Client: Which surface of the target does this nanobody cover?

Consultant: It covers a patch on a bacterial KTSC domain-containing protein where two loops, neighbouring strands and one side of a helix come together. All structures and binding changes discussed here are computed, with no measurement to confirm them.

Client: The target sequence is: MTPYKNLEGLSGVTAYKIAAESIAVEFNHDSIYLYTYTSAGKRVIEKMKKLAQSGKGLSTYISQQVKDKFESVVSS

The starting nanobody is: QVQLVESGGGLVQAGGSLRLSCAASGYLDSYRTVGWFRQAPGKEREGVAAMDTRSGYLLYADSVKGRFTISRDKGKNTVYLQMDSLKPEDTATYYCAALDFYGGDGPVDQWGQGTQVTVSS

Modelled complex:
């Protein structure tokens, strides 16, 4: 997975992996959430990809706009 | 809902230490994150430190790393912020907060009333 830059300092996002119609997001080096076009819609997933690559705003966007619209989660 | 009450603020000389306490009423583990924020006059409120209530994972703002330590006493339902090597720029009102999401940069569900920390040079 790609390390998240966390340019704003206190994000719980630690890593991400972009695929064609999905993004996997790791929180606190533990939980990995899979967000897909099916679970959250294309517009949301494409914005998440942009925020992930920018290194800021992803955690805020997820907590406020995406919420529980993930397809699956895996925890250690 | 939890209620949060901060204490331990005061006036301290640069290089000094303070320990802030946040007494919680209610089940703090119902929140993913507990943290400390601060706001200096004329500035935006900013996150200082955060703790994942389940894993214990810790986050610190770059400006306080190595100087501040967040900790928790579950038995007393209390969260602490140990502040060492204080600088005048640490002068602010400090707030305890509970958040429903990972990390300290999401929406805050509950705020404390705040406690003033003043660091003189």
């Amino acid at each position: 997975m790609t390390p998240y830059k966390n340019l704003e300092g206190l994000s719980g996002v630690t890593a991400y992996k972009i695929a064609a119609e999905s993004i996997a997001v790791e929180f606190n080096h533990d939980s990995i959430y899979l967000y897909t076009y099916t679970s959250a819609g294309k517009r949301v997933i494409e914005k998440m990809k942009k925020l992930a690559q920018s290194g800021k705003g992803l955690s805020t966007y997820i907590s406020q706009q995406v919420k529980d619209k993930f397809e699956s989660v895996v925890s250690s | 809902q939890v209620q949060l009450v901060e204490s331990g603020g005061g006036l301290v000389q640069a290089g000094g230490s303070l320990r802030l306490s946040c007494a919680a009423s209610g089940y703090l583990d119902s929140y993913r994150t507990v943290g400390w924020f601060r706001q200096a006059p004329g500035k935006e409120r900013e996150g200082v430190a955060a703790m994942d209530t389940r894993s214990g994972y810790l986050l610190y703002a770059d400006s306080v790393k190595g100087r501040f330590t967040i900790s928790r006493d579950k038995g007393k339902n209390t969260v602490y912020l140990q502040m060492d090597s204080l600088k005048p720029e640490d002068t602010a009102t400090y707030y305890c907060a509970a958040l429903d999401f990972y990390g300290g940069d999401g929406p805050v569900d509950q705020w404390g009333q705040g406690t003033q920390v003043t660091v003189s040079s």

Where do they meet?

Consultant: Numbering runs sequentially along each chain, without an antibody scheme. The binder's CDR2 meets target loop residues L10, N28 and H29. Its CDR3 also reaches L10, along with strand residues F27 and Y33 and the helix around S59 to S63.

Client: In CDR2, D52 hydrogen-bonds to target N28, and in CDR3, G104 forms a backbone-to-backbone hydrogen bond with target L10. What does D52→G + G104→L do?

Consultant: It is expected to enhance affinity, and becomes the parent sequence. L104 keeps the backbone bond and adds packing against L10, while G52 only grazes N28. Binder R54 gains a salt bridge to target D30, and binder S55 settles against D30 too. Binder D105 loses its contacts with L10 and T60, and P107 its contact with Q64. Extra hydrophobic burial and a repositioned CDR2 may both help, but neither mutation can be credited alone.

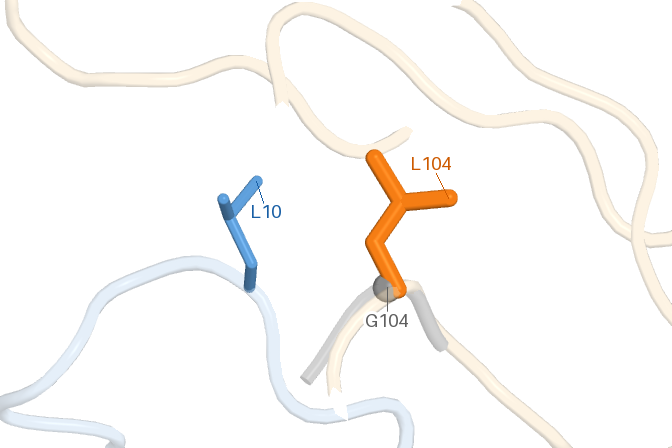
G104→L beside target L10, with the old side chain gray, the new one orange and the target's residues blue. The close-ups each come from a single predicted structure, whose polar contacts are dashed; the text follows the consensus of the predictions, so the two can differ.

Client: Y57 in CDR2 rests against target T14, N28 and H29. What about Y57→F?

Consultant: Computed binding goes down sharply. F57 touches the same three residues, so the contacts don't explain the loss, though the hydroxyl apparently matters on this polar patch.

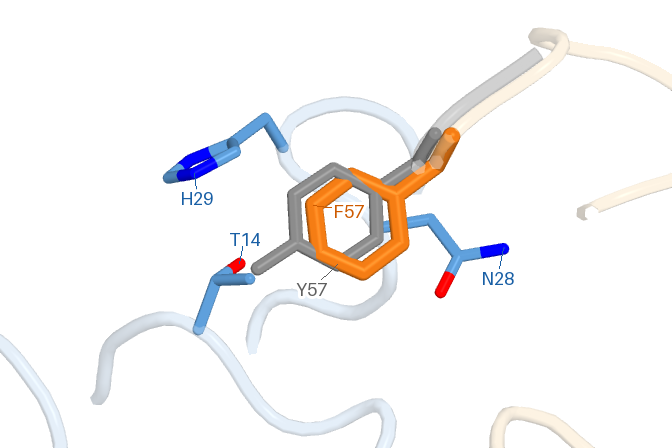
Y57→F with target T14, N28 and H29.

Client: F101 in CDR3 sits among target F27, S59, I62 and S63. How does F101→Q fare?

Consultant: It is expected to reduce affinity greatly, and no reliable binding arrangement emerges. Polar glutamine is probably a poor substitute for a ring against the nonpolar F27 and I62.

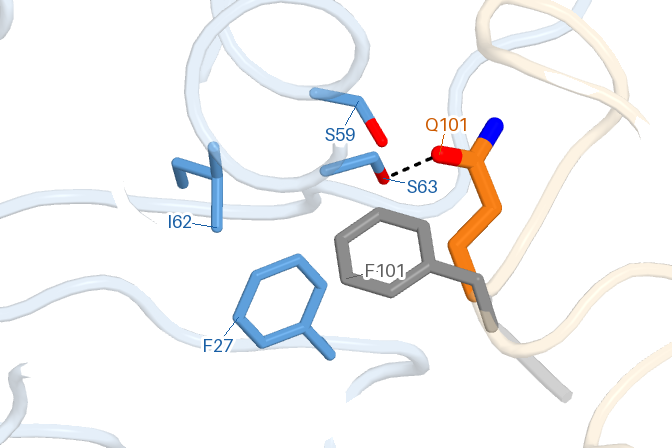
F101→Q with target F27, S59, I62 and S63.

Client: In CDR3, Y102 lies against target F27 and Y33 and hydrogen-bonds to Y33, while L104 holds target L10. What happens with Y102→H + L104→F?

Consultant: Computed binding falls a long way, leaving the binder's placement uncertain. Histidine may cover the aromatic patch poorly, or phenylalanine may crowd L10; this variant cannot separate the two.

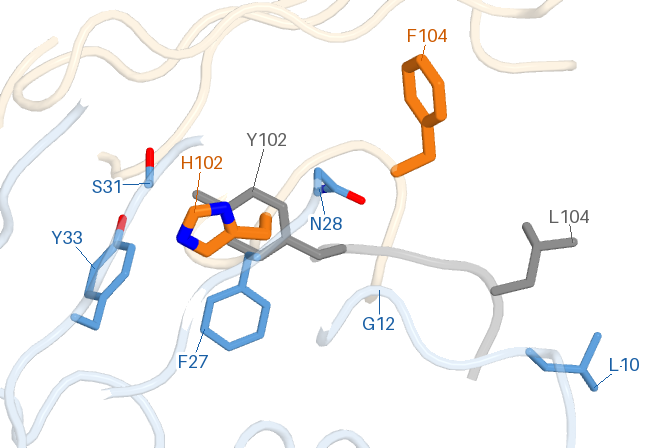
Y102→H + L104→F near target L10, F27 and Y33.

Client: D105 in CDR3 touches target S11 and S59, close to the similarly charged E8. And D105→G?

Consultant: A large reduction in affinity is expected, with no dependable model of the complex. Glycine removes the charge, but it also gives up side-chain packing and may loosen the loop.

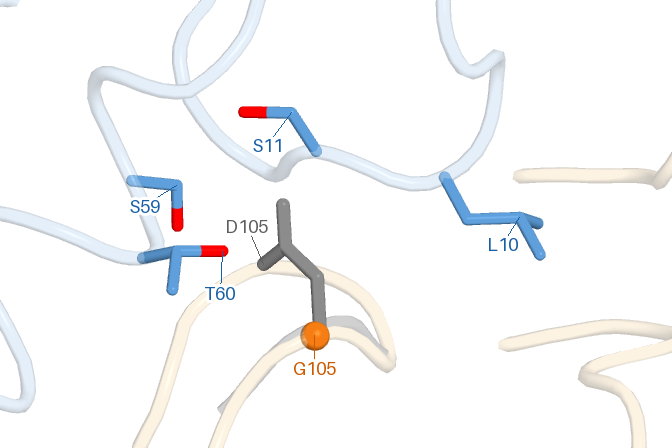
D105→G laid onto the parent's pose, with target L10, S11, S59 and T60.

Client: What does Y102→L do alone, where the tyrosine meets target F27 and Y33?

Consultant: Computed binding goes down steeply, and the new contacts cannot be assigned. Hydrophobicity alone seems insufficient here, since leucine lacks both the flat ring and the hydrogen-bonding hydroxyl.

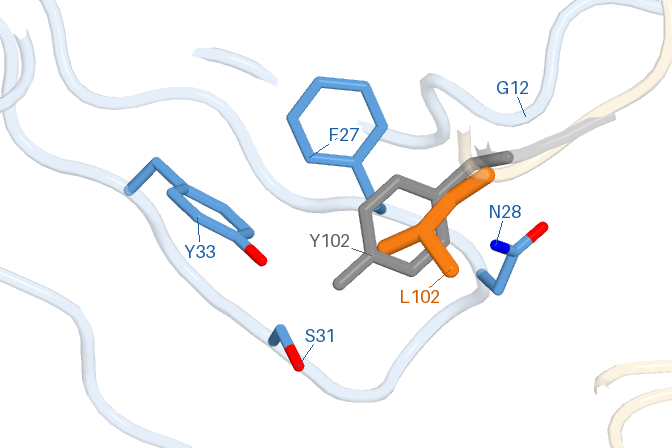
Y102→L near target F27, S31 and Y33.

Client: Suppose the ring covering target T14, N28 and H29 is replaced through Y57→S?

Consultant: That is expected to reduce affinity substantially. Serine reaches only N28, and binder S55 loses its contact with D30. Binder D105 no longer sits near E8, but any relief is probably outweighed by the lost coverage.

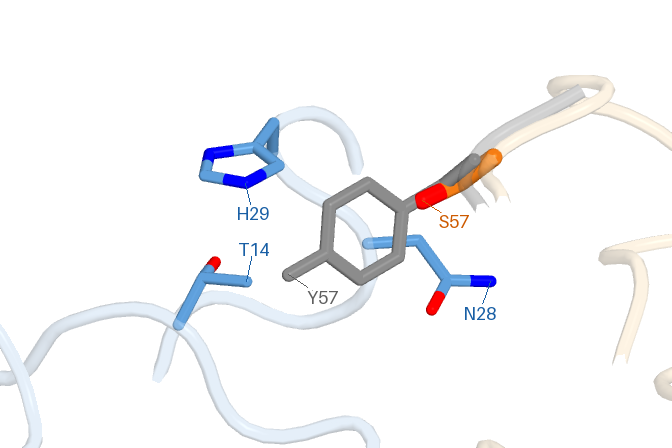
Y57→S with target T14, N28 and H29.

Client: Y57 spans that same patch, and L59, also in CDR2, leans on target L10. What follows from Y57→H + L59→V?

Consultant: Computed binding drops far below the parent's. V59 still meets L10, and binder D105 again leaves E8, but H57 retains only N28. The reduced reach at 57 is a plausible cause, although valine may contribute.

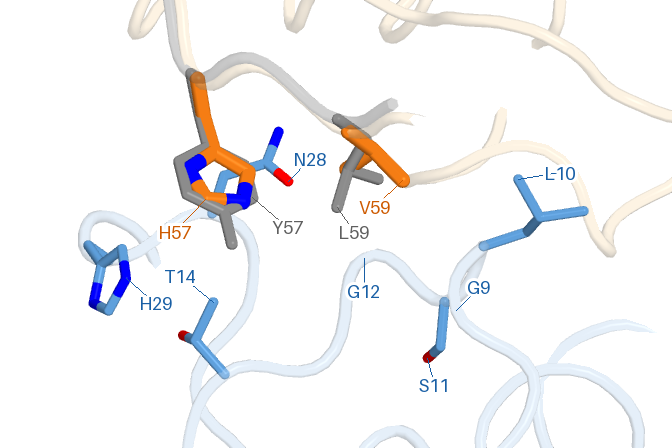
Y57→H + L59→V near target L10, T14, N28 and H29.

Client: G52 makes only glancing contact with target N28. How about G52→Y?

Consultant: Affinity is expected to be much reduced, and the binder finds no convincing position. There may be too little room for a ring between CDR2 and the target.

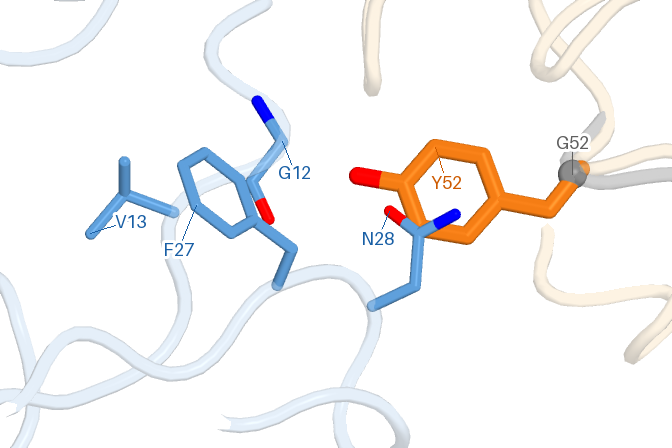
G52→Y laid onto the parent's pose, with target G12, V13, F27 and N28.

Client: P107 in CDR3 just brushes target S63. What does P107→L bring?

Consultant: Computed binding goes down heavily, with no well-defined complex. So faint a contact hardly explains this; proline's rigid backbone may help to shape CDR3.

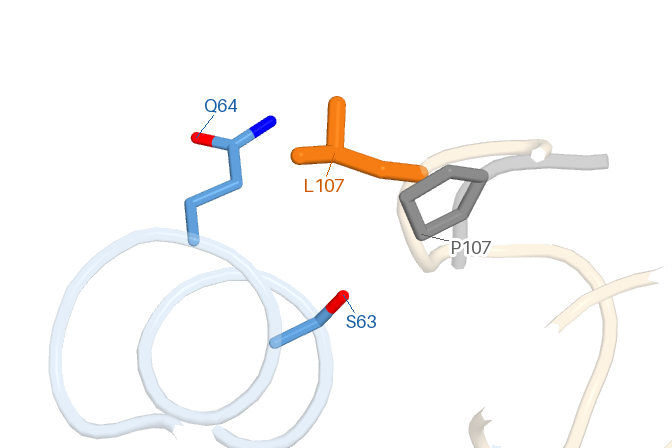
P107→L with target S63 and Q64.

Client: S55 in CDR2 rests on target D30. What is the effect of S55→N?

Consultant: Computed binding goes up, so this mutation joins the parent sequence. N55 trades the D30 contact for a hydrogen bond to the backbone of target N28. Its longer amide side chain probably reaches a partner that serine does not.

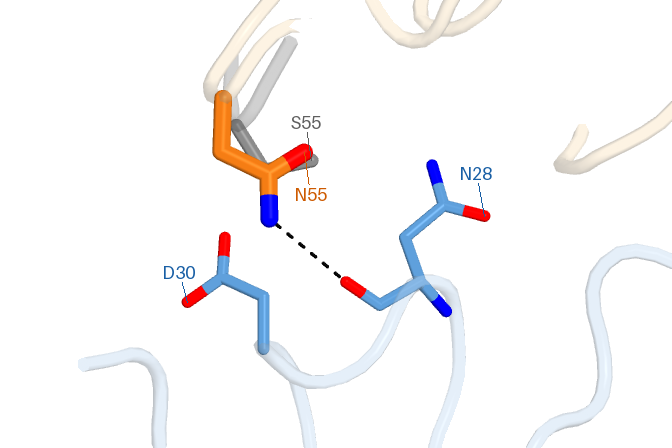
S55→N with target N28 and D30.

Client: With G52 grazing target N28, and Y102 engaging F27 and Y33, how does G52→E + Y102→F compare?

Consultant: The pair is expected to reduce affinity severely, and its contacts are unresolved. Glutamate adds bulk and negative charge near the loop carrying target D30, while phenylalanine cannot keep the hydroxyl's bond to Y33. Either could be responsible.

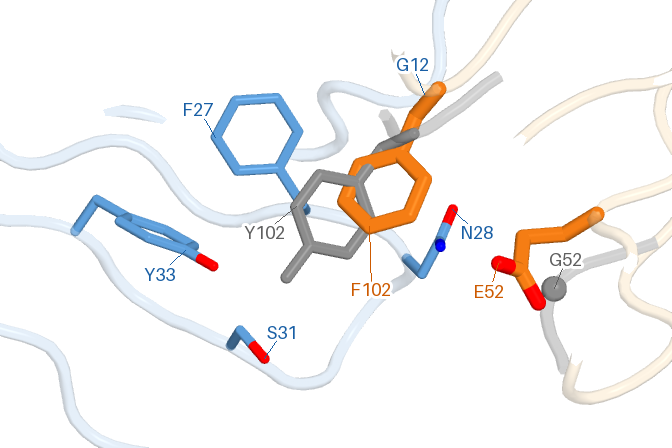
G52→E + Y102→F near target F27, N28 and Y33.

Client: R54 in CDR2 forms the salt bridge to target D30, and Y57 covers T14, N28 and H29. What of R54→F + Y57→N?

Consultant: There is a large fall in computed binding, with no trustworthy pose. Losing both a positive charge and a broad tyrosine ring probably undermines CDR2's hold, though their shares are unknown.

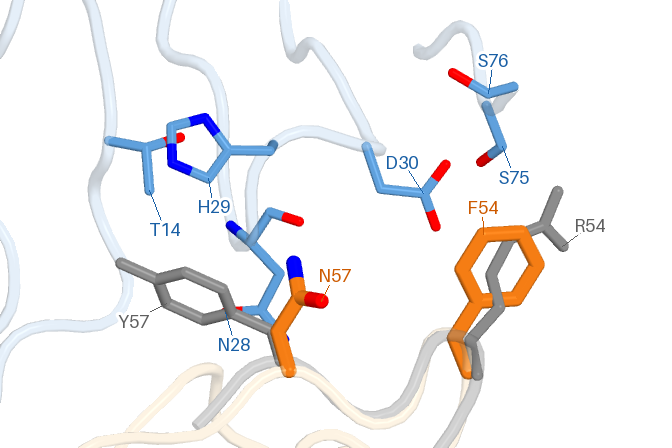
R54→F + Y57→N laid onto the parent's pose, near target T14, N28, H29 and D30.

Client: And G52→H, where the glycine scarcely meets target N28?

Consultant: Computed binding goes down markedly. Yet H52 packs against N28 and hydrogen-bonds to both N28 and D30, binder Y102 gains contact with N28, and binder D105 is no longer near E8. These contacts don't account for the loss. Fitting a larger polar group here may cost more in strain or lost hydration than the bonds repay.

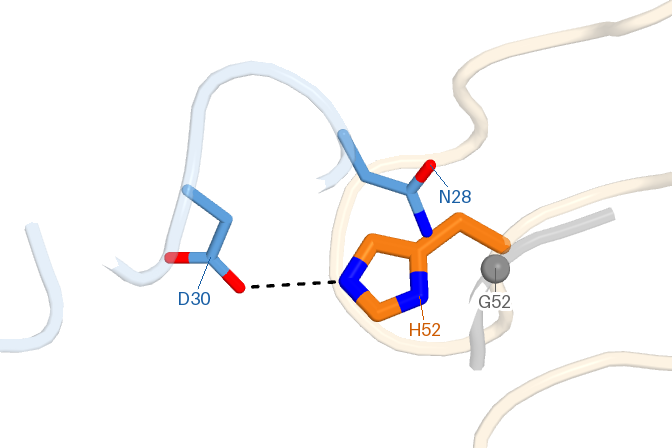
G52→H with target N28 and D30.

Client: D105 now lies against target S59, still close to E8. What does D105→L do?

Consultant: This variant is expected to enhance affinity, and takes over as the parent sequence. L105 nestles against target E8, L10 and S11. It probably relieves charge repulsion while supplying nonpolar bulk. Glycine also removes the charge but fares poorly, which suggests that the side chain's bulk matters.

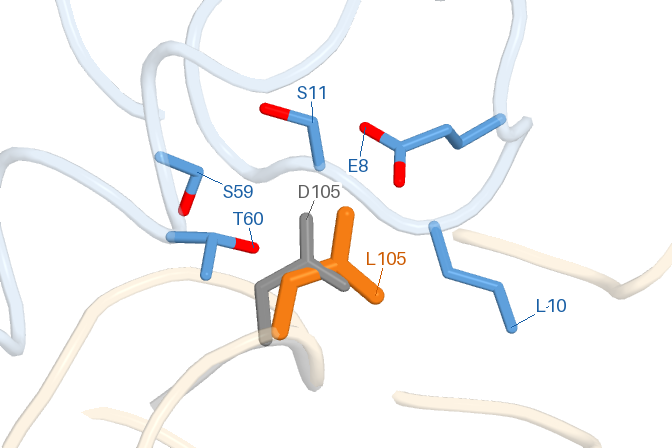
D105→L with target E8, L10, S11, S59 and T60.

Client: Y57 still covers target T14, N28 and H29, and Y102 meets F27 and Y33. What happens with Y57→V + Y102→H?

Consultant: Affinity is expected to drop greatly, and no clear bound arrangement appears. Both replacements are smaller than tyrosine, so two contact patches may weaken together.

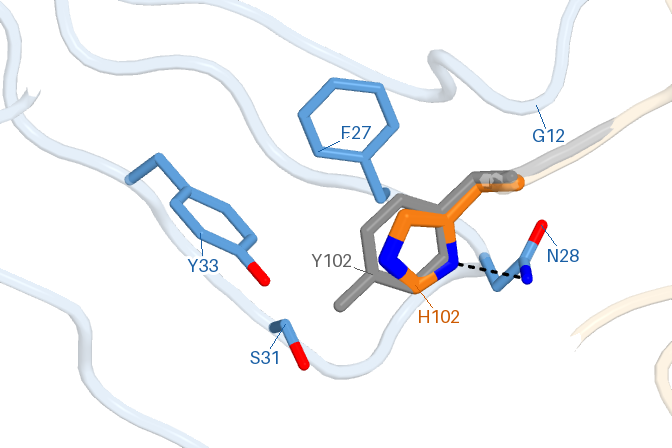
Y102→H near target F27, S31 and Y33.

Client: Which design comes out best overall?

Consultant: The one carrying D52→G + S55→N + G104→L + D105→L. Its computed binding is far above that of the starting nanobody, and its interface is predicted with confidence.

Its sequence is: QVQLVESGGGLVQAGGSLRLSCAASGYLDSYRTVGWFRQAPGKEREGVAAMGTRNGYLLYADSVKGRFTISRDKGKNTVYLQMDSLKPEDTATYYCAALDFYGLLGPVDQWGQGTQVTVSS

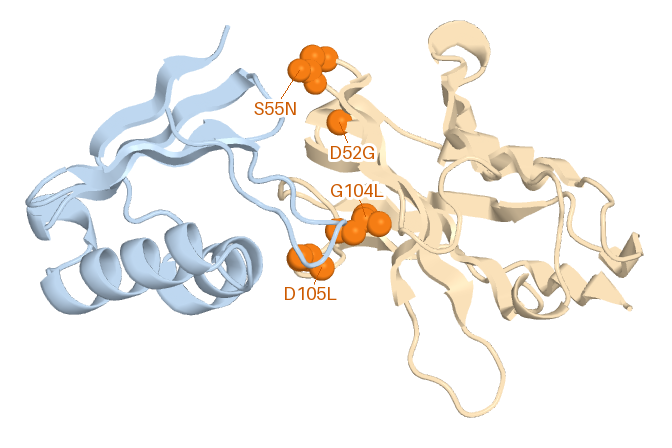
The whole final complex, with the target pale blue, the binder pale orange and side chains that differ from the start as orange spheres.

Client: What does this target want from a binder?

Consultant: The predictions favor an aromatic centre in CDR3, with F101 against target F27 and the helix, and Y102 against F27 and Y33, hydrogen-bonded to the latter. Beside it they favor leucines at binder positions 104 and 105, gathered around target L10, with the backbone bond from 104 preserved.

In CDR2 they favor polar partners for the target loop from N28 to D30: a positive R54 for D30, an amide at 55 for the N28 backbone, and tyrosine at 57, where even phenylalanine falls well short. The favored design also keeps glycine at 52, L59 against target L10, and proline at 107.

They argue against bulky residues at 52, even with added hydrogen bonds, and against trimming the aromatics at 57, 101 and 102. At 105, both an acid near target E8 and a bare glycine are predicted to bind less well than leucine. Positions 52 and 107 also show that a residue with hardly any target contact is not necessarily free to change.